Substitutions in a minibinder against glycine cleavage H-protein

The target was the glycine cleavage H-protein from Lactobacillaceae.

Target sequence: MDNEMSYFWQEKLANGHTRIGLNDTGRQETGDIAFIDFPDNLKRLQIGQTLLSLESDKTVLELPAPITGELVQINPRLKTHPADLNSSDPAKNWIAEVK

Starting binder sequence: SRRRRAEEAREQIRRLLLQLLFHRRNPPEPDPRENYARRIRVYEEMLKIIEDILEDIENGDEEEADDLEEFLRSLREYLKKAKERYERLLEELQ

This is the structural model for those sequences.
């Protein structure tokens, strides 16, 4: 849990929202991601509560949310392109946007 | 429809994934052979689900493929490799 919270980058957007994604440490620790699951009806992130579960070539993991806030959106590509999280491009490896 | 069937298959795979997560956090047995065998069984079940839906698609029962079909094909290849990796790990414990 404590180490997994350090797996995320955060960026404040021009509109005041905060975007989170998977940083270099998180990508290294998760390996090649093949499947991502988000909780049903996710409306709000709470620090320490499950943000997503994943299957990778290294492990099956449950990652906690690193921030608290109202969920604006989840990256819509991740349902069918989970490997986007393995990219070093923050336009691809982002997970969620909160306000 | 093809979309609804593929989404049902994804939900079945999701439940199997959560089963793996639960047993990783609460292992019923400390023996790695048990854990490897469990992973192999779950991957086999996931592959069976995926093969059934992809076979329907290849037979032309449904319309044009989409992102979900491409994802399922990619997941199938991943699961084949992952299963082989755990089979080798299990064999090495002999």
């Amino acid at each position: 849990m404590d180490n997994e919270m350090s797996y995320f980058w955060q960026e404040k957007l021009a509109n005041g929202h905060t975007r989170i994604g998977l940083n270099d440490t998180g990508r290294q620790e998760t390996g090649d991601i093949a499947f991502i699951d988000f909780p049903d009806n996710l409306k709000r992130l709470q620090i320490g509560q499950t943000l997503l579960s994943l299957e990778s070539d290294k492990t099956v993991l449950e990652l906690p949310a690193p921030i608290t806030g109202e969920l604006v959106q989840i990256n819509p590509r991740l349902k069918t392109h989970p490997a986007d999280l393995n990219s070093s491009d923050p336009a691809k490896n982002w997970i969620a946007e909160v306000k | 429809s093809r979309r609804r069937r593929a989404e049902e298959a994804r939900e079945q795979i999701r439940r199997l994934l959560l089963q793996l997560l639960f047993h990783r956090r609460n292992p019923p047995e400390p023996d790695p052979r048990e854990n490897y065998a469990r992973r192999i069984r779950v991957y086999e079940e996931m592959l069976k689900i995926i093969e059934d839906i992809l076979e329907d698609i290849e037979n032309g029962d449904e319309e044009e493929a989409d992102d979900l079909e491409e994802f399922l094909r990619s997941l199938r290849e991943y699961l084949k490799k992952a299963k082989e990796r755990y089979e080798r790990l299990l064999e090495e414990l002999q």

Every structure and binding effect described here was predicted by computation rather than measured.

Trial 1. Tyr43 to Arg replaced a residue on binder helix 2 that hydrogen-bonded to target Glu55. Computed against the parent (the best design so far, here the starting binder), the substitution was strongly negative for binding. No reliable complex emerged. Although arginine complements glutamate in charge, the site may have needed tyrosine's rigidly placed hydroxyl.

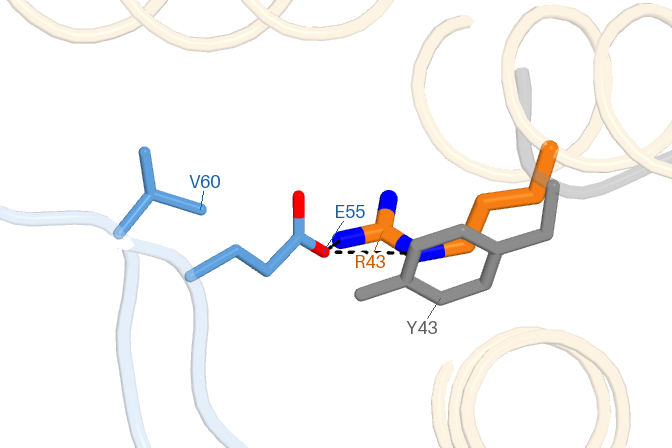
Tyr43 to Arg near target Glu55 and Val60, with the old side chain gray, the new one orange and target residues blue. Here and below, any dashes link polar atoms that lie close in one sampled model; some don't hold up in repeat predictions, and the text doesn't count them.

Trial 2. Ile13 to Leu and Arg14 to Asn altered binder helix 1. Both original residues lay against target Phe35, and Arg14 formed a salt bridge with target Asp37. The pair rendered the binder far less potent in predicted binding, with no dependable placement on the target. Losing the charge was a plausible cause, though Leu13 may have contributed.

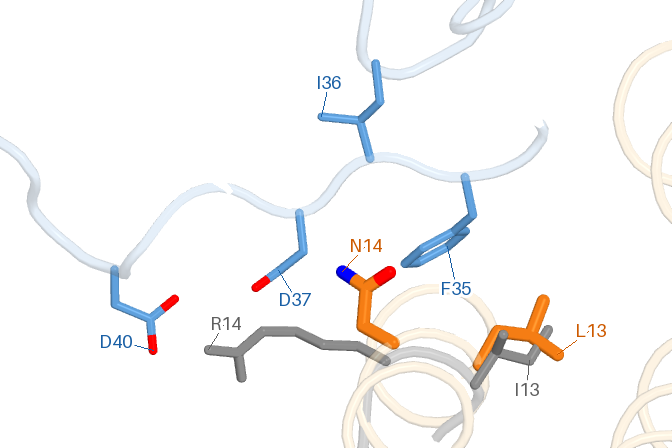
Arg14 to Asn and Ile13 to Leu, overlaid on the parent's pose, with target Phe35, Ile36, Asp37 and Asp40.

Trial 3. Leu18 to Val (helix 1) and Arg39 to Ser (helix 2) changed peripheral residues: Leu18 grazed target Asp37 and Ser53, and Arg39 grazed target Val60. Our model estimated that the pair greatly diminished binding, and it found no convincing complex. Such faint contacts did not explain the loss; possibly the new residues supported their helices less well.

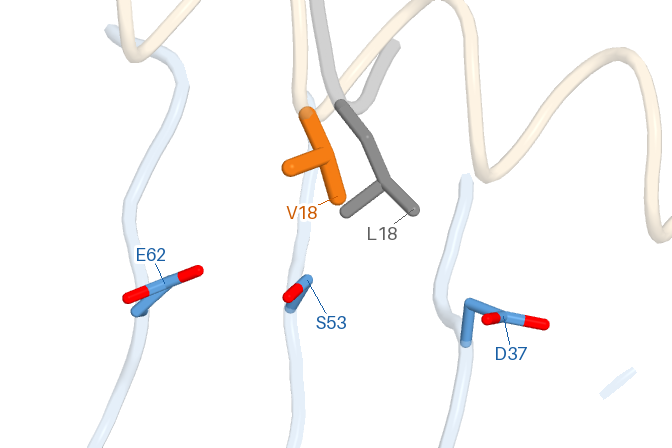
Leu18 to Val beside target Asp37, Ser53 and Glu62.

Trial 4. Tyr43 to Asn put a small amide in place of the ring that hydrogen-bonded to target Glu55. Against the parent, the computed effect on binding was strongly negative. The binder's position became uncertain, perhaps because asparagine was too short to reach the glutamate.

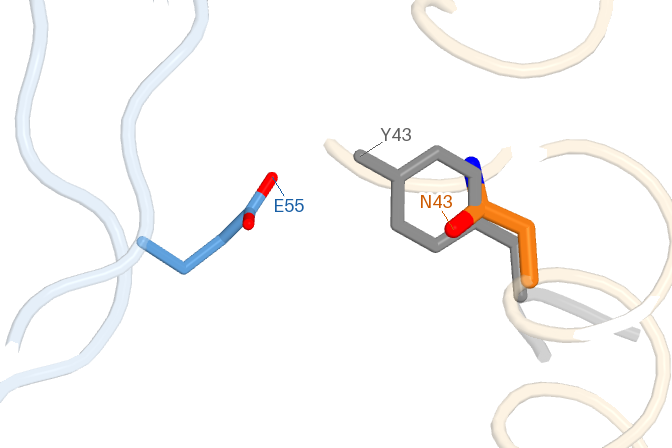
Tyr43 to Asn, overlaid on the parent's pose, with target Glu55.

Trial 5. Leu17 to Thr and Leu20 to Asn made helix 1 more polar. Leu17 had rested on target Phe35 and Glu55, while Leu20 brushed target Glu55 and Val60. The substitutions were predicted to make the binder much less potent at binding. No trustworthy arrangement remained, and polar side chains probably covered these target strands poorly.

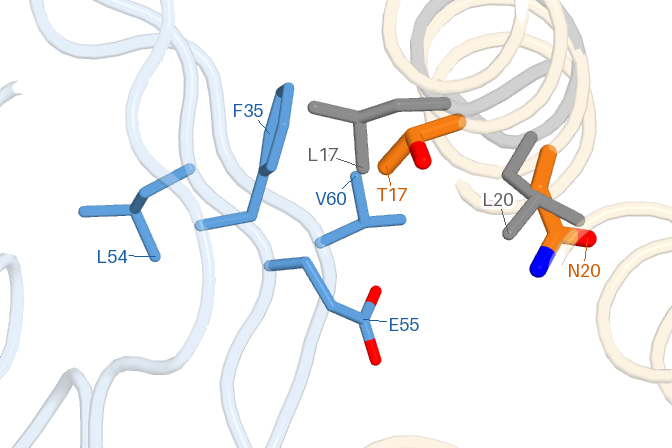
Leu17 to Thr and Leu20 to Asn, overlaid on the parent's pose, with target Phe35, Leu54, Glu55 and Val60.

Trial 6. Leu21 to Tyr (helix 1) accompanied Tyr78 to Val (helix 3). Leu21 had covered target Val60, Leu61 and Glu62. Tyr78 had contacted target Ala34, Glu55, Ser56 and Asp57, hydrogen-bonding to Glu55 and the Ser56 backbone. Our model estimated that binding fell sharply, and it could not place the binder reliably. Crowding at position 21 or lost hydrogen bonds at 78 could have been responsible.

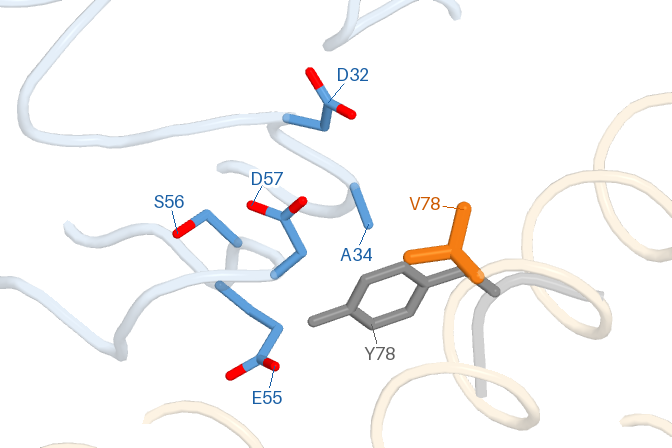
Tyr78 to Val, overlaid on the parent's pose, with target Ala34, Glu55, Ser56 and Asp57.

Trial 7. Leu68 to Thr and Tyr78 to Ala changed helix 3, where Leu68 lightly touched target Thr80 and Tyr78 bonded to target Glu55 and Ser56. The computed comparison with the parent was strongly negative for binding. No credible complex formed. Removing the ring may have left a gap, although its effect was not isolated.

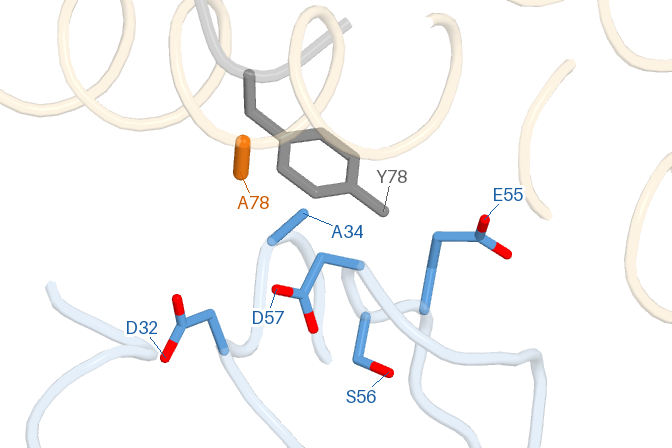
Tyr78 to Ala with target Ala34, Glu55, Ser56 and Asp57.

Trial 8. Leu17 to Ile and Tyr78 to His were made in the still unchanged starting binder. Leu17 had contacted target Phe35 and Glu55, and Tyr78 the patch around target Glu55 and Ser56. The pair rendered the binder far more potent in predicted binding, and this variant became the parent. Ile17 and His78 retained the same neighbors; His78 kept the Glu55 hydrogen bond but lost the one to the Ser56 backbone. These contacts did not explain the gain, and neither substitution could be credited alone.

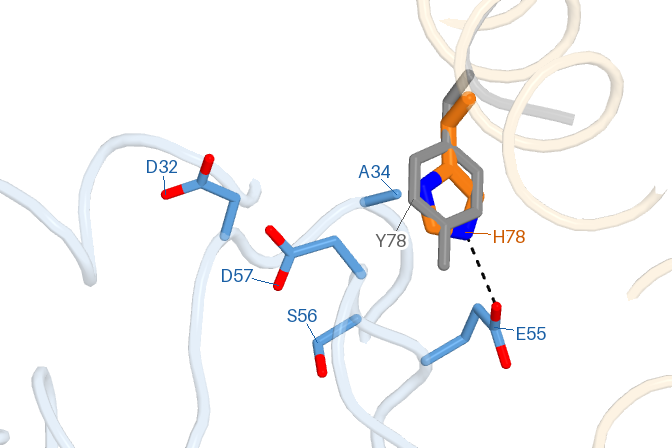
Tyr78 to His with target Ala34, Glu55, Ser56 and Asp57.

Trial 9. Leu20 to Asn was paired with Phe71 to Val. Leu20 had skimmed target Glu55 and Val60, while Phe71, on helix 3, nestled against target Phe35, Thr80 and Pro82. Our model estimated that the pair greatly diminished binding, leaving the complex unresolved. Lost aromatic packing was one possible cause; Asn20, shared with trial 5, was another.

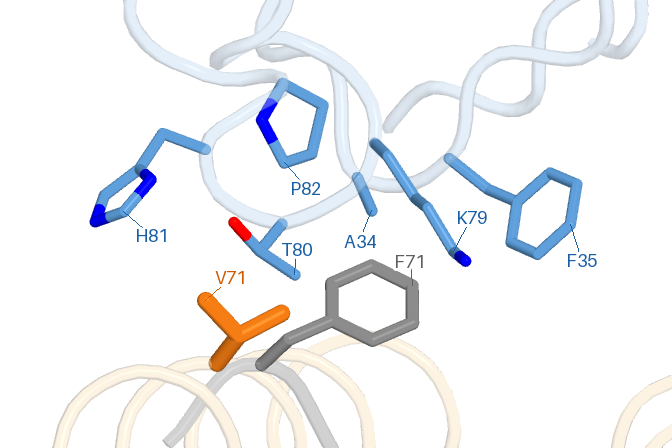
Phe71 to Val, overlaid on the parent's pose, with target Phe35, Thr80 and Pro82.

Trial 10. Arg14 to Lys came with Phe71 to Ala. In this parent, Arg14 touched target Phe35 and formed salt bridges with target Asp37 and Asp40, while Phe71 met target Phe35, Thr80 and Pro82. Computed against the parent, the pair was negative for binding. Lys14 preserved arginine's contacts, but Ala71 reached only Thr80. Elsewhere, binder Leu20 took over from Arg24 in packing against target Val60. The missing phenyl ring seemed the likelier cause of the decline.

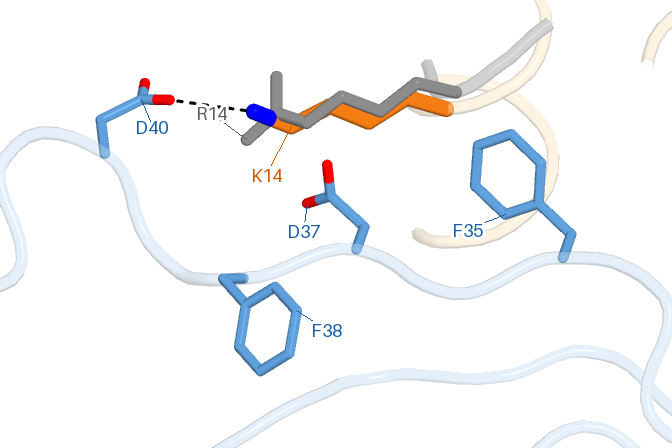
Arg14 to Lys with target Phe35, Asp37, Phe38 and Asp40.

Trial 11. Tyr43 to Gln and His78 to Phe each replaced a hydrogen-bond partner of target Glu55. Together they left the binder much less potent in modelled binding, without a well-defined position. Phenylalanine's ring cannot make that bond, and glutamine, like arginine and asparagine earlier, may not have reproduced tyrosine's geometry.

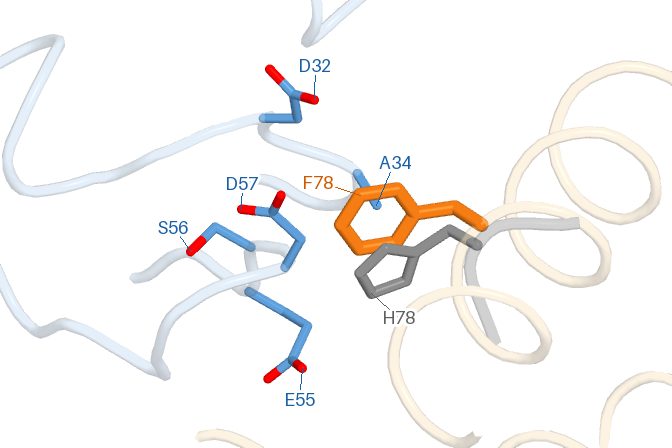
His78 to Phe with target Ala34, Glu55, Ser56 and Asp57.

Trial 12. Asp67 to Ser shortened a helix 3 residue that leaned on target Thr80 and His81. Our model estimated that this alone severely diminished binding, and it gave no reliable structure for the complex. Aspartate's size or charge may have mattered, but its contacts did not account for so large an effect.

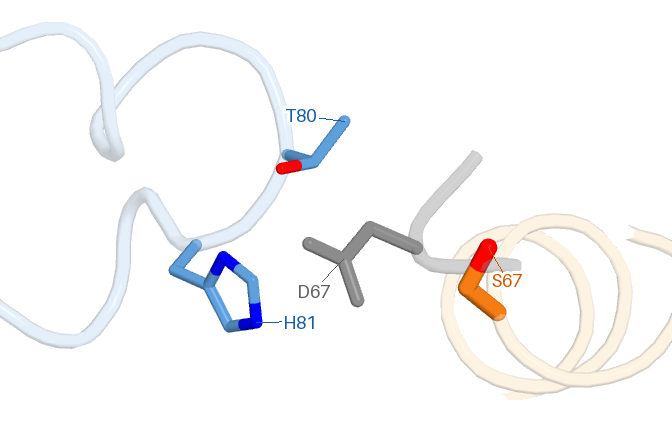
Asp67 to Ser, overlaid on the parent's pose, with target Thr80 and His81.

Trial 13. Arg25 to Met neutralized a helix 1 residue that formed a salt bridge with target Glu62. Relative to the parent, the computed result was strongly negative for binding. No clear binding mode remained, suggesting that a long side chain without the charge was insufficient.

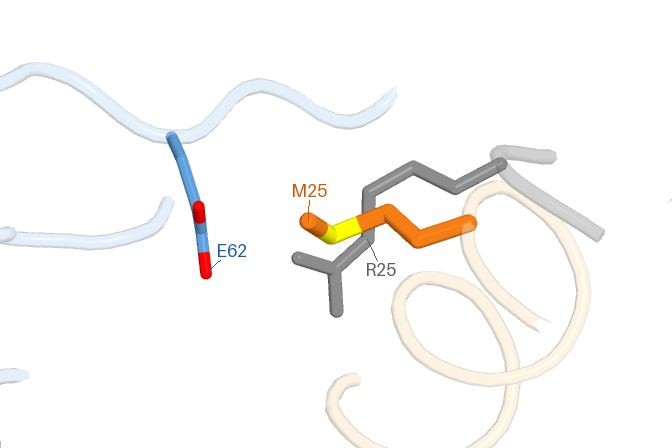
Arg25 to Met beside target Glu62.

Trial 14. Arg14 to Gln removed the binder charge that paired with target Asp37 and Asp40. The substitution was predicted to render the binder far less potent at binding, and its placement became doubtful. Together with the asparagine and lysine variants, this suggested that the acidic patch needed a positive partner.

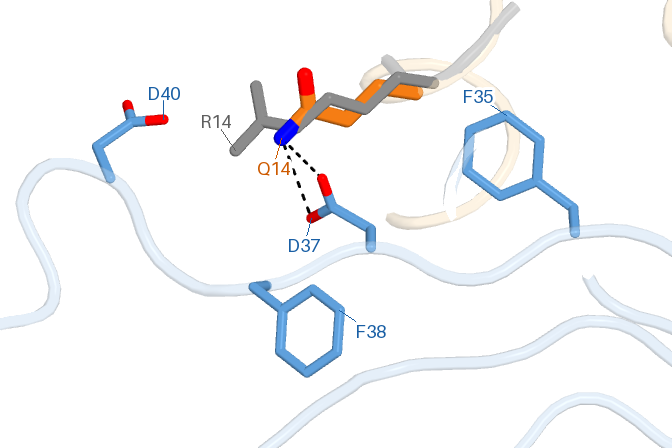
Arg14 to Gln with target Phe35, Asp37, Phe38 and Asp40.

Trial 15. Arg24 to Lys changed a helix 1 residue that hydrogen-bonded to target Thr59 and lay against target Val60. Our model estimated that it greatly boosted binding, and the variant became the parent. Lys24 kept those contacts and restored a hydrogen bond to the Val60 backbone, seen in the starting binder but absent from the trial 8 design. Lysine's compact amino group may have fitted this strand more comfortably.

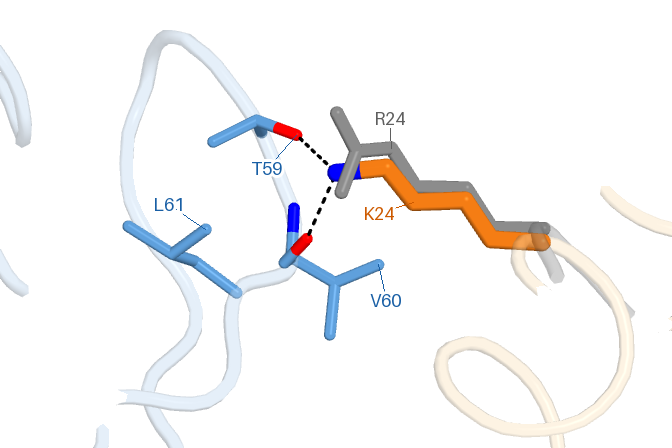
Arg24 to Lys with target Thr59, Val60 and Leu61.

Trial 16. Arg10 to Tyr (helix 1) accompanied Ala82 to Lys (helix 3). Arg10 had rested on target Phe35 and Lys79 and hydrogen-bonded to the target backbone at Ile36 and Lys79; Ala82 had scarcely reached target Glu55. Computed against the parent, the pair was positive for binding and was kept. Tyr10 retained the packing without the hydrogen bonds. Binder Lys82 gained a salt bridge to target Glu55, a hydrogen bond to the target's Ser56 backbone and contact with its Asp57. Adding positive charge beside these acids plausibly helped, but neither substitution was tested alone.

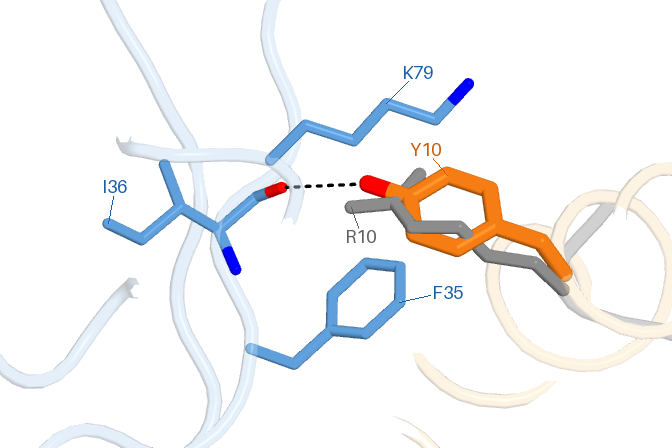
Arg10 to Tyr with target Phe35, Ile36 and Lys79.

The best design came from trial 16 and was predicted to bind far better than the start. It carried Arg10 to Tyr, Leu17 to Ile, Arg24 to Lys, Tyr78 to His and Ala82 to Lys.

Final binder sequence: SRRRRAEEAYEQIRRLILQLLFHKRNPPEPDPRENYARRIRVYEEMLKIIEDILEDIENGDEEEADDLEEFLRSLREHLKKKKERYERLLEELQ

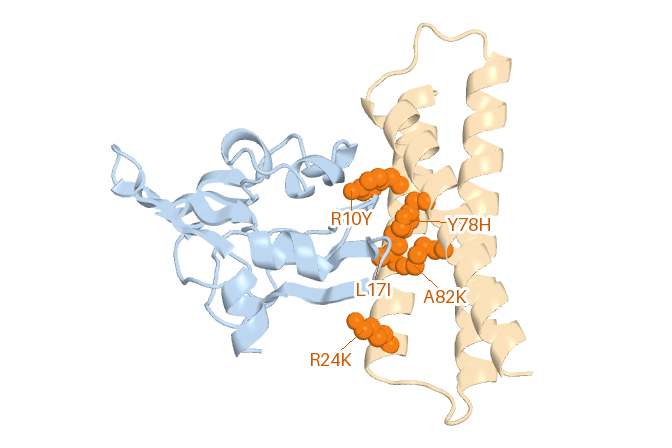
The final complex, with the target pale blue, the binder pale orange and side chains that differ from the start as orange spheres.

Overall, the predictions favored nonpolar cover for target Phe35, supplied by binder Tyr10, Ile13, Ile17, Phe71 and Leu75, and for target Val60, supplied by binder Leu20 and Leu21. They also favored positive side chains facing the target's acids: binder position 14 at Asp37 and Asp40, 25 at Glu62, and probably 82 at Glu55. Target Glu55 was best served by hydrogen-bonding rings, binder Tyr43 and His78. Lysine was preferred to arginine at binder position 24, and aspartate to serine at 67.

Single substitutions argued against neutralizing binder positions 14 or 25, or exchanging Tyr43 for arginine or asparagine. Paired substitutions argued, less directly, against polar residues at 17 and 20, small residues at 71, and side chains unable to hydrogen-bond at 78.